Interviewer: What is the target?

Designer: It is the chemotaxis protein CheY from Bacillales, possibly only one domain of it. CheY proteins are response regulators that relay chemotaxis signals to the flagellar motor. The binder is an antibody Fv, one heavy and one light variable domain.

Interviewer: Here are the sequences, with each chain numbered straight through.
Target: MDKIKVCIVDDNRELVATLEQFISNQPDMEVVATAYNGQDCLEVLNDTEVDVCLLDIIMPHIDGLNV
Starting binder: VH: QVQLVQSGAEVKKPGSSVKVSCKASGGTLKKSSVGWVRQAPGQGLEWVGSVIHKFNYANYARKFQGRVTITADKSSNIAYMELTSLRFEDTAVYYCARARRRPSPSNPTRSVPVMDVWGQGTTVTVSS VL: QSALTQPPSASGSPGQSVTISCTGTYNDIGDYGLVSWYQQHAGKVPKLMIFEEQPWDSGVPDRFSGSKSGNTASLTVSGLQAEDEADYYCSSRDRITGRDVFGGGTKLTVL

Designer: One caution: everything said here about binding, structures and outcomes alike, is calculated, and nothing has been measured.

Interviewer: Where does the binder sit?

Designer: On a mostly helical face. The target's helix from Q39 to D47 mixes greasy L42 and V44 with acidic D40, E43 and D47. Beside it lie strand residues V31, A33 and T34, E20 on another helix, and a patch around R13, Y36 and N37. The heavy chain covers the long helix, the strand and E20; the light chain covers the R13 patch and reaches D40 and E43.

Interviewer: Round 1 pairs heavy F55L with light G98S. In the starting design, F55 in CDR-H2 rests against L45 and N46, while G98 in CDR-L3 is merely near N37 and Q39. Would this pair make the binder better?

Designer: Probably not; it is predicted to be worse, so the start remains the incumbent. L55 shifts to L42, and S98 gains hydrogen bonds to N37 and D40. But heavy K31, S32 and K54 lose contacts with N46 or D47. Perhaps leucine, smaller and not aromatic, fills the space less well, though the pair isn't separated.

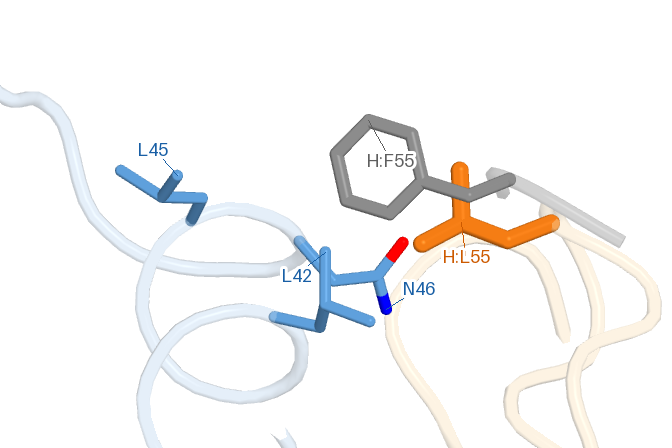
Heavy F55L near target L42, L45 and N46, with the old side chain gray, the new one orange and the target blue. Only one of the repeated predictions is pictured each time, with dashes for its possible hydrogen bonds; the text follows the consensus of the predictions, so the two can differ.

Interviewer: Round 2 has heavy V112T and P113L, neighbors in CDR-H3. V112 has no steady contact; P113 lies against E43. Does the pair give better affinity than the incumbent has?

Designer: Yes, better predicted affinity, and both mutations are carried forward. T112 still touches nothing steadily, and L113 stays against E43. Nearby, the backbone of heavy K31 and the side chain of K54 now hydrogen-bond to N46, while R110 leaves Y36. These contacts don't show which mutation matters.

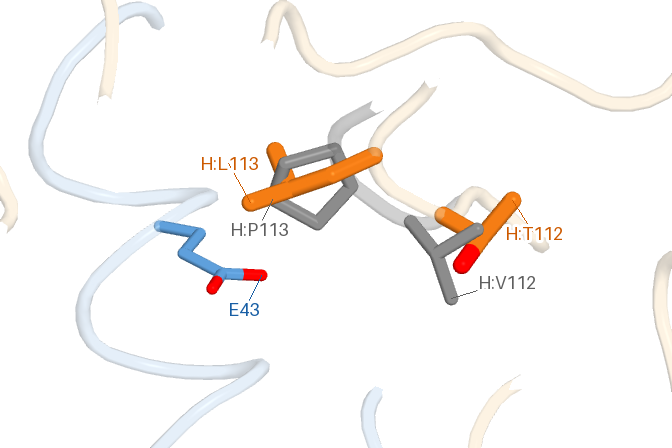
Heavy P113L and V112T beside target E43.

Interviewer: Round 3 is heavy Y57R with light R93L. Y57, in CDR-H2, covers L42; R93, in CDR-L3, forms salt bridges with D40 and E43. Is this neutral as far as binding goes?

Designer: No, it's detrimental, and by a large predicted margin. The incumbent stays. Neither new side chain is placed reliably in the model. A likely factor is that leucine cannot pair with the two acids, but Y57R may also do harm.

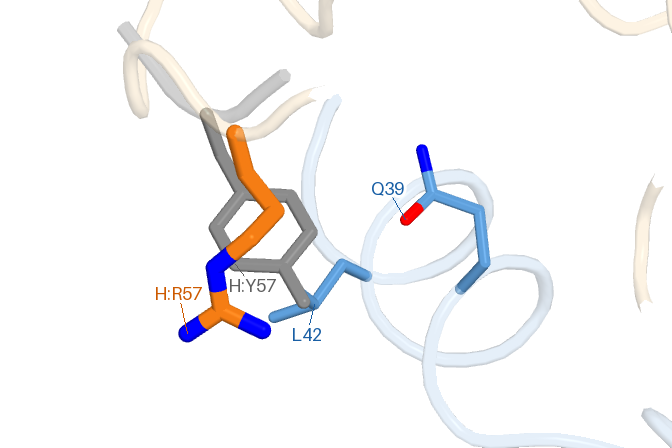
Heavy Y57R near target Q39 and L42.

Interviewer: Round 4 changes CDR-L1: light D31K and Y32D. D31 is only near R13, whereas Y32 lies against R13 and Y36. Would these mutations help?

Designer: Probably not; the prediction looks unchanged, and the incumbent stays. K31 touches nothing steadily. D32 keeps both neighbors, adding a salt bridge to R13 and a hydrogen bond to Y36. Its charge suits R13, which may make up for the lost aromatic ring.

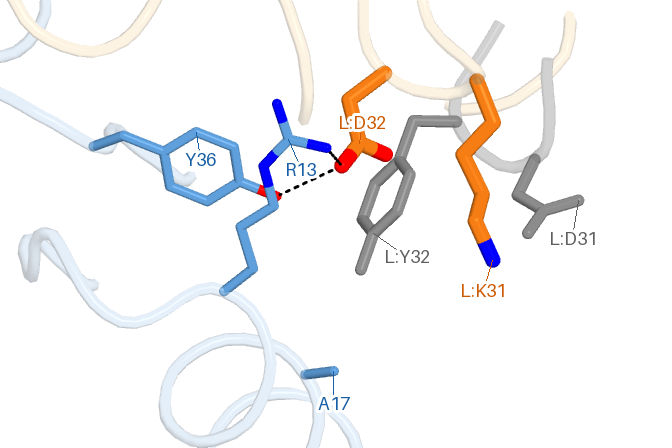
Light Y32D and D31K near target R13, A17 and Y36.

Interviewer: Round 5 combines heavy T109P with light N27A and Y32F. T109, in CDR-H3, hydrogen-bonds to E20, touches V31 and A33, and makes backbone hydrogen bonds to T34. N27 is near R13, and Y32 covers R13 and Y36. Better affinity than the incumbent?

Designer: No, much poorer predicted affinity, so the incumbent stays. P109 keeps only a backbone hydrogen bond to T34. A27 has no steady contact, while F32 holds the tyrosine's place. Proline lacks both threonine's hydroxyl and a backbone N-H, which probably hurts here, although three mutations came together.

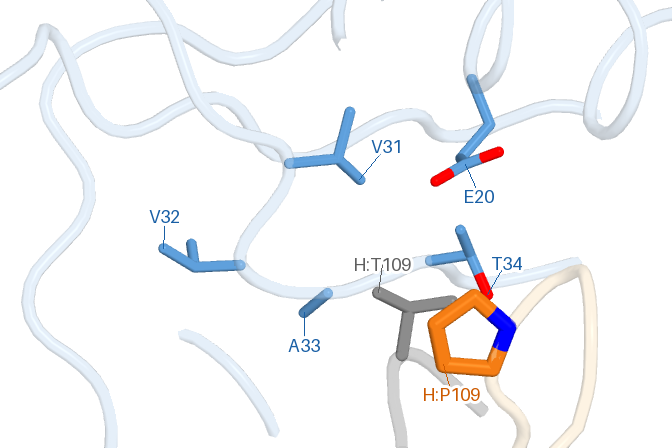
Heavy T109P near target E20, V31, V32, A33 and T34.

Interviewer: Round 6 brings heavy L113F, light D94E and light G98N. L113 rests on E43; D94 is close to N37, and G98 to N37 and Q39. Is that neutral?

Designer: No, it's detrimental, with a large predicted loss. The incumbent stays. The model places none of the three new side chains with confidence, so the contacts can't explain the result. All three are bulkier, which may be hard to fit.

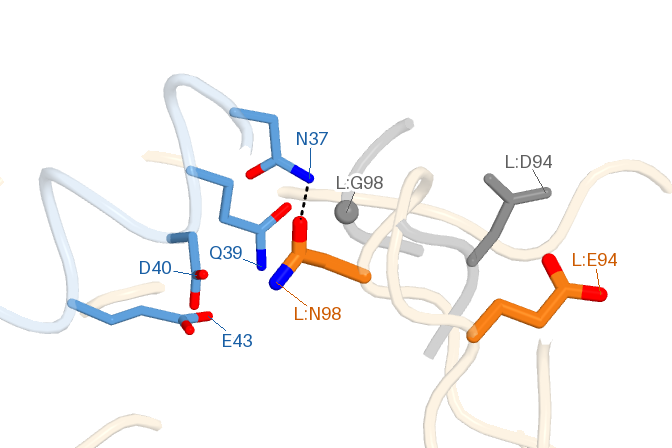
Light G98N and D94E near target N37, Q39, D40 and E43.

Interviewer: Round 7 is heavy N59D with light Y32N. N59, in CDR-H2, sits against Q39, and Y32 still covers R13 and Y36. Would the binder improve?

Designer: Probably not; it is predicted to be about the same, and the incumbent stays. D59 is left only close to Q39, and N32 loses its steady contacts. Light R93 gives up its salt bridge with E43, but heavy S33 gains a hydrogen bond there. That gain may offset some of the losses.

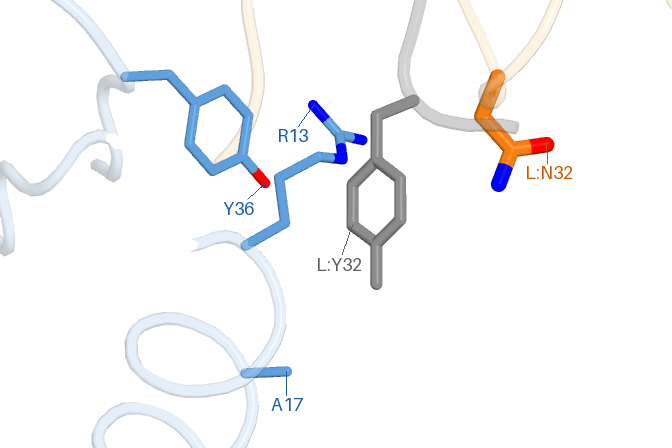
Light Y32N near target R13, A17 and Y36.

Interviewer: Round 8 makes three heavy mutations: K31S, S32G and F55Y. K31's backbone hydrogen-bonds to N46 and its side chain meets D47; S32 is near N46; F55 covers L45 and N46. Better affinity?

Designer: No, about equal by prediction, so the incumbent stays. S31 keeps the backbone bond but loses D47, and G32 remains near N46. Y55 stays on N46 and its side chain hydrogen-bonds to the backbone of L45. Tyrosine preserves the aromatic ring, which may be why little changes.

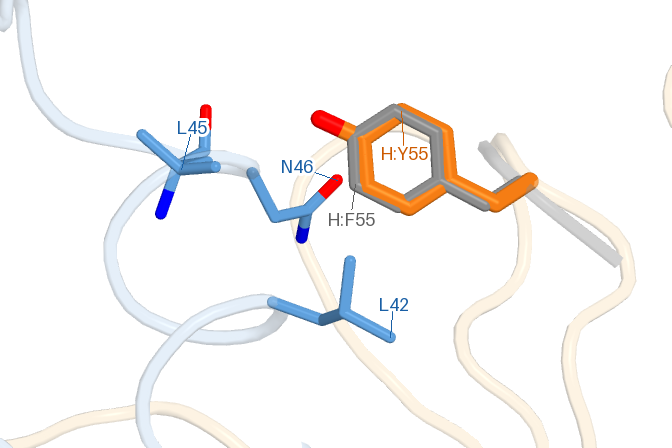
Heavy F55Y near target L42, L45 and N46.

Interviewer: Round 9 tries light R95Q and G98S, both in CDR-L3. R95 lies against Y36, and its backbone hydrogen-bonds to N37. G98 is near N37 and Q39. Neutral?

Designer: Yes, predicted neutral, and the incumbent stays. Q95 keeps both of the arginine's contacts. S98 again hydrogen-bonds to N37 and D40, but heavy K31 and K54 lose their bonds to N46. The arginine's charge seems dispensable, perhaps because the bond to N37 comes from the backbone.

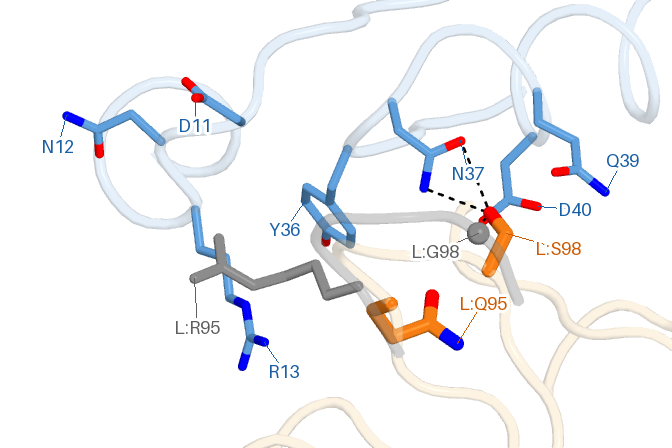
Light R95Q and G98S near target D11, N12, R13, Y36, N37, Q39 and D40.

Interviewer: Round 10 is light Y26L and R93I. Y26, in CDR-L1, rests against R13; R93 pairs with D40 and E43. Would this make the binder better?

Designer: Probably not; it is predicted to be worse, and the incumbent stays. L26 makes a backbone hydrogen bond to R13, but I93 is merely near D40. An uncharged isoleucine cannot form the salt bridges, a plausible cause, though Y26L isn't ruled out.

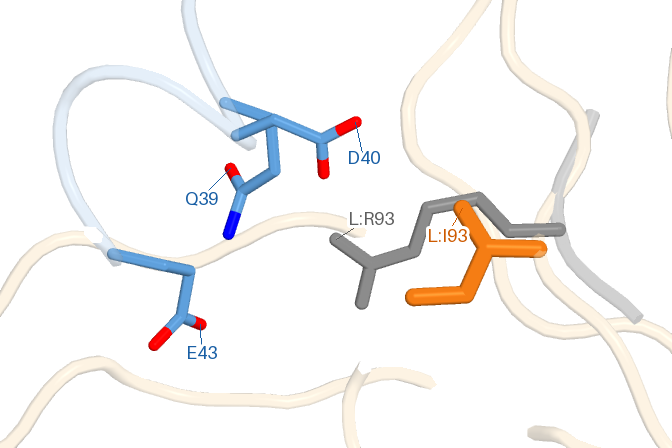
Light R93I near target Q39, D40 and E43.

Interviewer: Round 11 has heavy K30S, S32F and N107H. K30 and S32, in CDR-H1, are only close to N46; N107, in CDR-H3, is only close to E20. Does this beat the incumbent's affinity?

Designer: Yes, better predicted affinity, and all three mutations are carried forward. Yet S30, F32 and H107 are no more firmly engaged than the residues they replace. The contacts don't explain the gain, or say which mutation provides it.

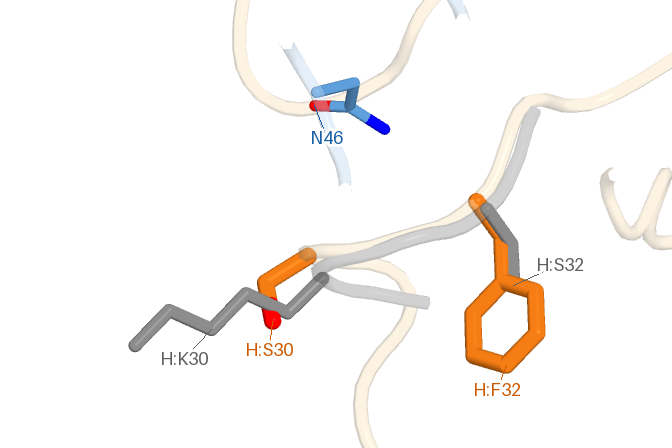
Heavy S32F and K30S near target N46.

Interviewer: Round 12 combines heavy Y57T with light R95P. Y57 covers L42, and R95 now holds N37 through its backbone alone. Is this neutral?

Designer: No, it's beneficial by prediction, and both mutations join the incumbent. T57 stays on L42 and adds a backbone hydrogen bond to Q39; P95 keeps the one to N37. Heavy S30 and S33 gain hydrogen bonds to N46 and E43, though light R93 loses its E43 salt bridge. Threonine's smaller size may let the loop settle closer, but R95P could contribute too.

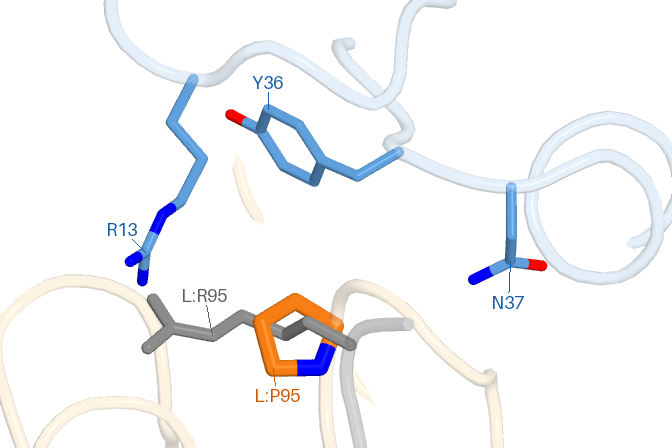
Light R95P near target R13, Y36 and N37.

Interviewer: Round 13 is heavy N59R and R101K. N59 touches Q39. R101, in CDR-H3, lies along E43, V44 and D47, with a salt bridge to D47 and a hydrogen bond to T48. Any improvement?

Designer: Probably not; it looks far worse in the prediction, and the incumbent stays. R59 still meets Q39, and K101 keeps the salt bridge but loses T48. Lysine has fewer hydrogen-bonding groups than arginine, which may matter, though N59R is not cleared.

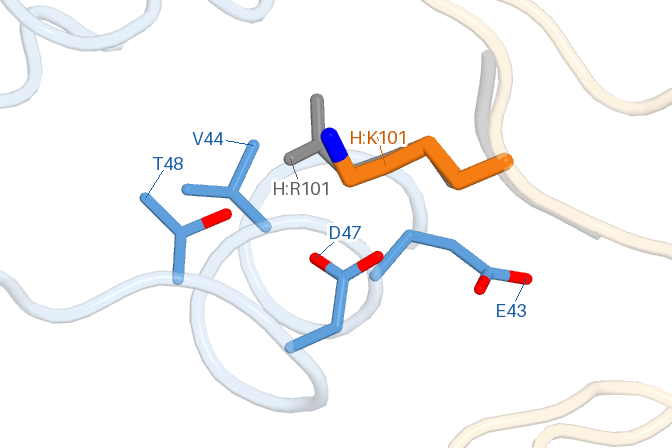
Heavy R101K near target E43, V44, D47 and T48.

Interviewer: Round 14 has heavy R101H and L113A. R101 makes the same contacts as before, and L113 rests on E43. Better affinity than the incumbent?

Designer: No, much poorer predicted affinity, and the incumbent stays. H101 hydrogen-bonds to D47 but loses the salt bridge and T48, and A113 is left only near E43. Histidine is shorter and less reliably charged, while alanine is small; either could be to blame.

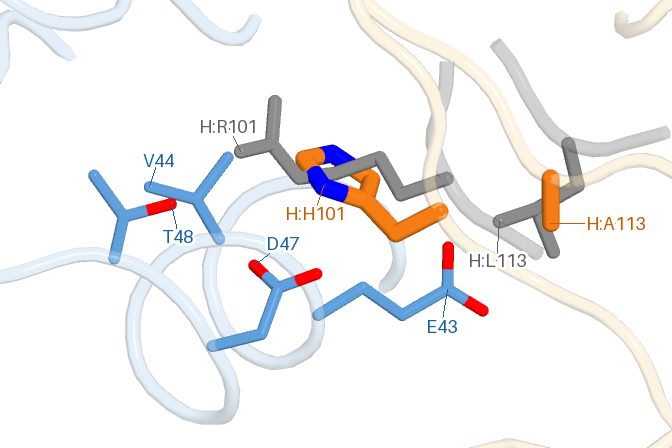
Heavy R101H and L113A near target E43, V44, D47 and T48.

Interviewer: Round 15 is heavy S33E with light Y32L. S33 hydrogen-bonds to E43, and Y32 covers R13 and Y36. Neutral?

Designer: No, it's detrimental, with a large predicted drop. The incumbent stays. L32 keeps the tyrosine's contacts, but E33 puts a negative charge beside E43. Repulsion is the likeliest reason, though the pair isn't separated.

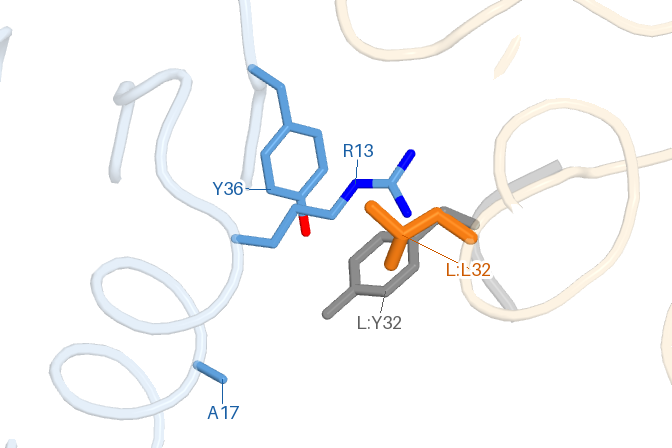
Light Y32L near target R13, A17 and Y36.

Interviewer: Round 16 pairs heavy R110S with light Y32I. R110, in CDR-H3, is close to T34 and Y36 without a firm hold; Y32 covers R13 and Y36. Does the binder gain?

Designer: Probably not; it is predicted to be worse, so the incumbent stays. S110 remains near T34, and I32 keeps both neighbors. Heavy H107 even gains a hydrogen bond to E20, while R101 loses some contact with D47. The contacts don't clearly explain the drop.

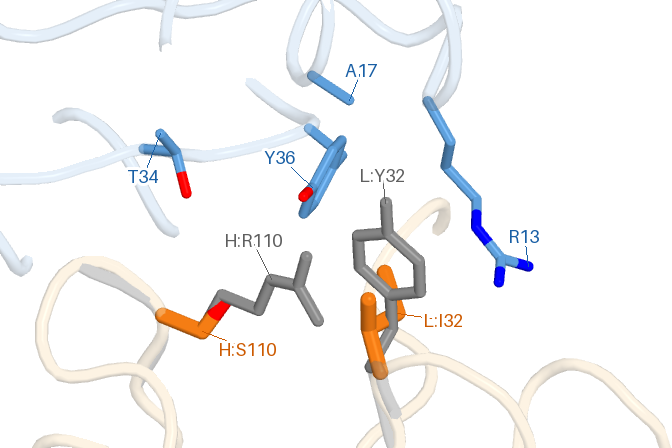
Light Y32I and heavy R110S near target R13, A17, T34 and Y36.

Interviewer: Which design stands at the end?

Designer: The incumbent from round 12, predicted to be far better than the start. It carries heavy K30S, S32F, Y57T, N107H, V112T and P113L, plus light R95P.
Final binder: VH: QVQLVQSGAEVKKPGSSVKVSCKASGGTLSKFSVGWVRQAPGQGLEWVGSVIHKFNTANYARKFQGRVTITADKSSNIAYMELTSLRFEDTAVYYCARARRRPSPSHPTRSTLVMDVWGQGTTVTVSS VL: QSALTQPPSASGSPGQSVTISCTGTYNDIGDYGLVSWYQQHAGKVPKLMIFEEQPWDSGVPDRFSGSKSGNTASLTVSGLQAEDEADYYCSSRDPITGRDVFGGGTKLTVL

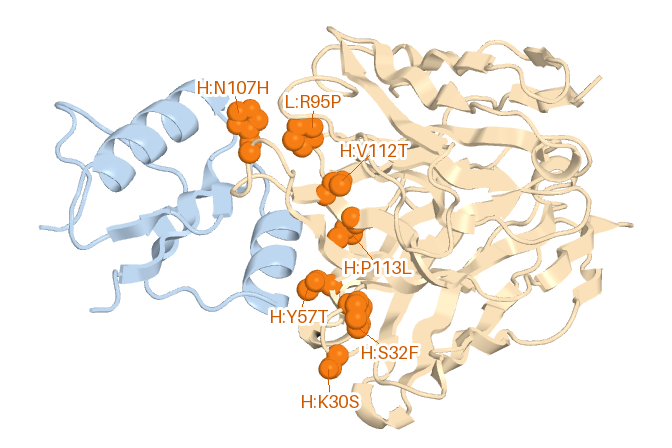
The whole final complex, with the target pale blue, the binder pale orange and the changed side chains as orange spheres.

Interviewer: So what does this target want from a binder?

Designer: The predictions favor positive charge facing the acidic helix. Heavy 101 is best left as arginine, reaching D47 and T48; both rounds that replace it fall sharply. Light 93 also looks best as arginine, facing D40. Heavy 33 suits a small polar residue near E43, and glutamate there is best avoided. Each of these losses comes with a second mutation, so some doubt remains.

Heavy 109 wants threonine, for E20 and the T34 backbone; proline looks like a poor choice. Heavy 55 favors an aromatic ring over L45 and N46, and heavy 57 appears to suit threonine by L42. At heavy 113, leucine is in the best design, while the rounds with phenylalanine or alanine do badly.

Light 95 is forgiving, since its backbone holds N37. Light 32 accepts aspartate or asparagine without predicted loss, but leucine, isoleucine and phenylalanine appear only in rounds that fail, so their own effect is unknown.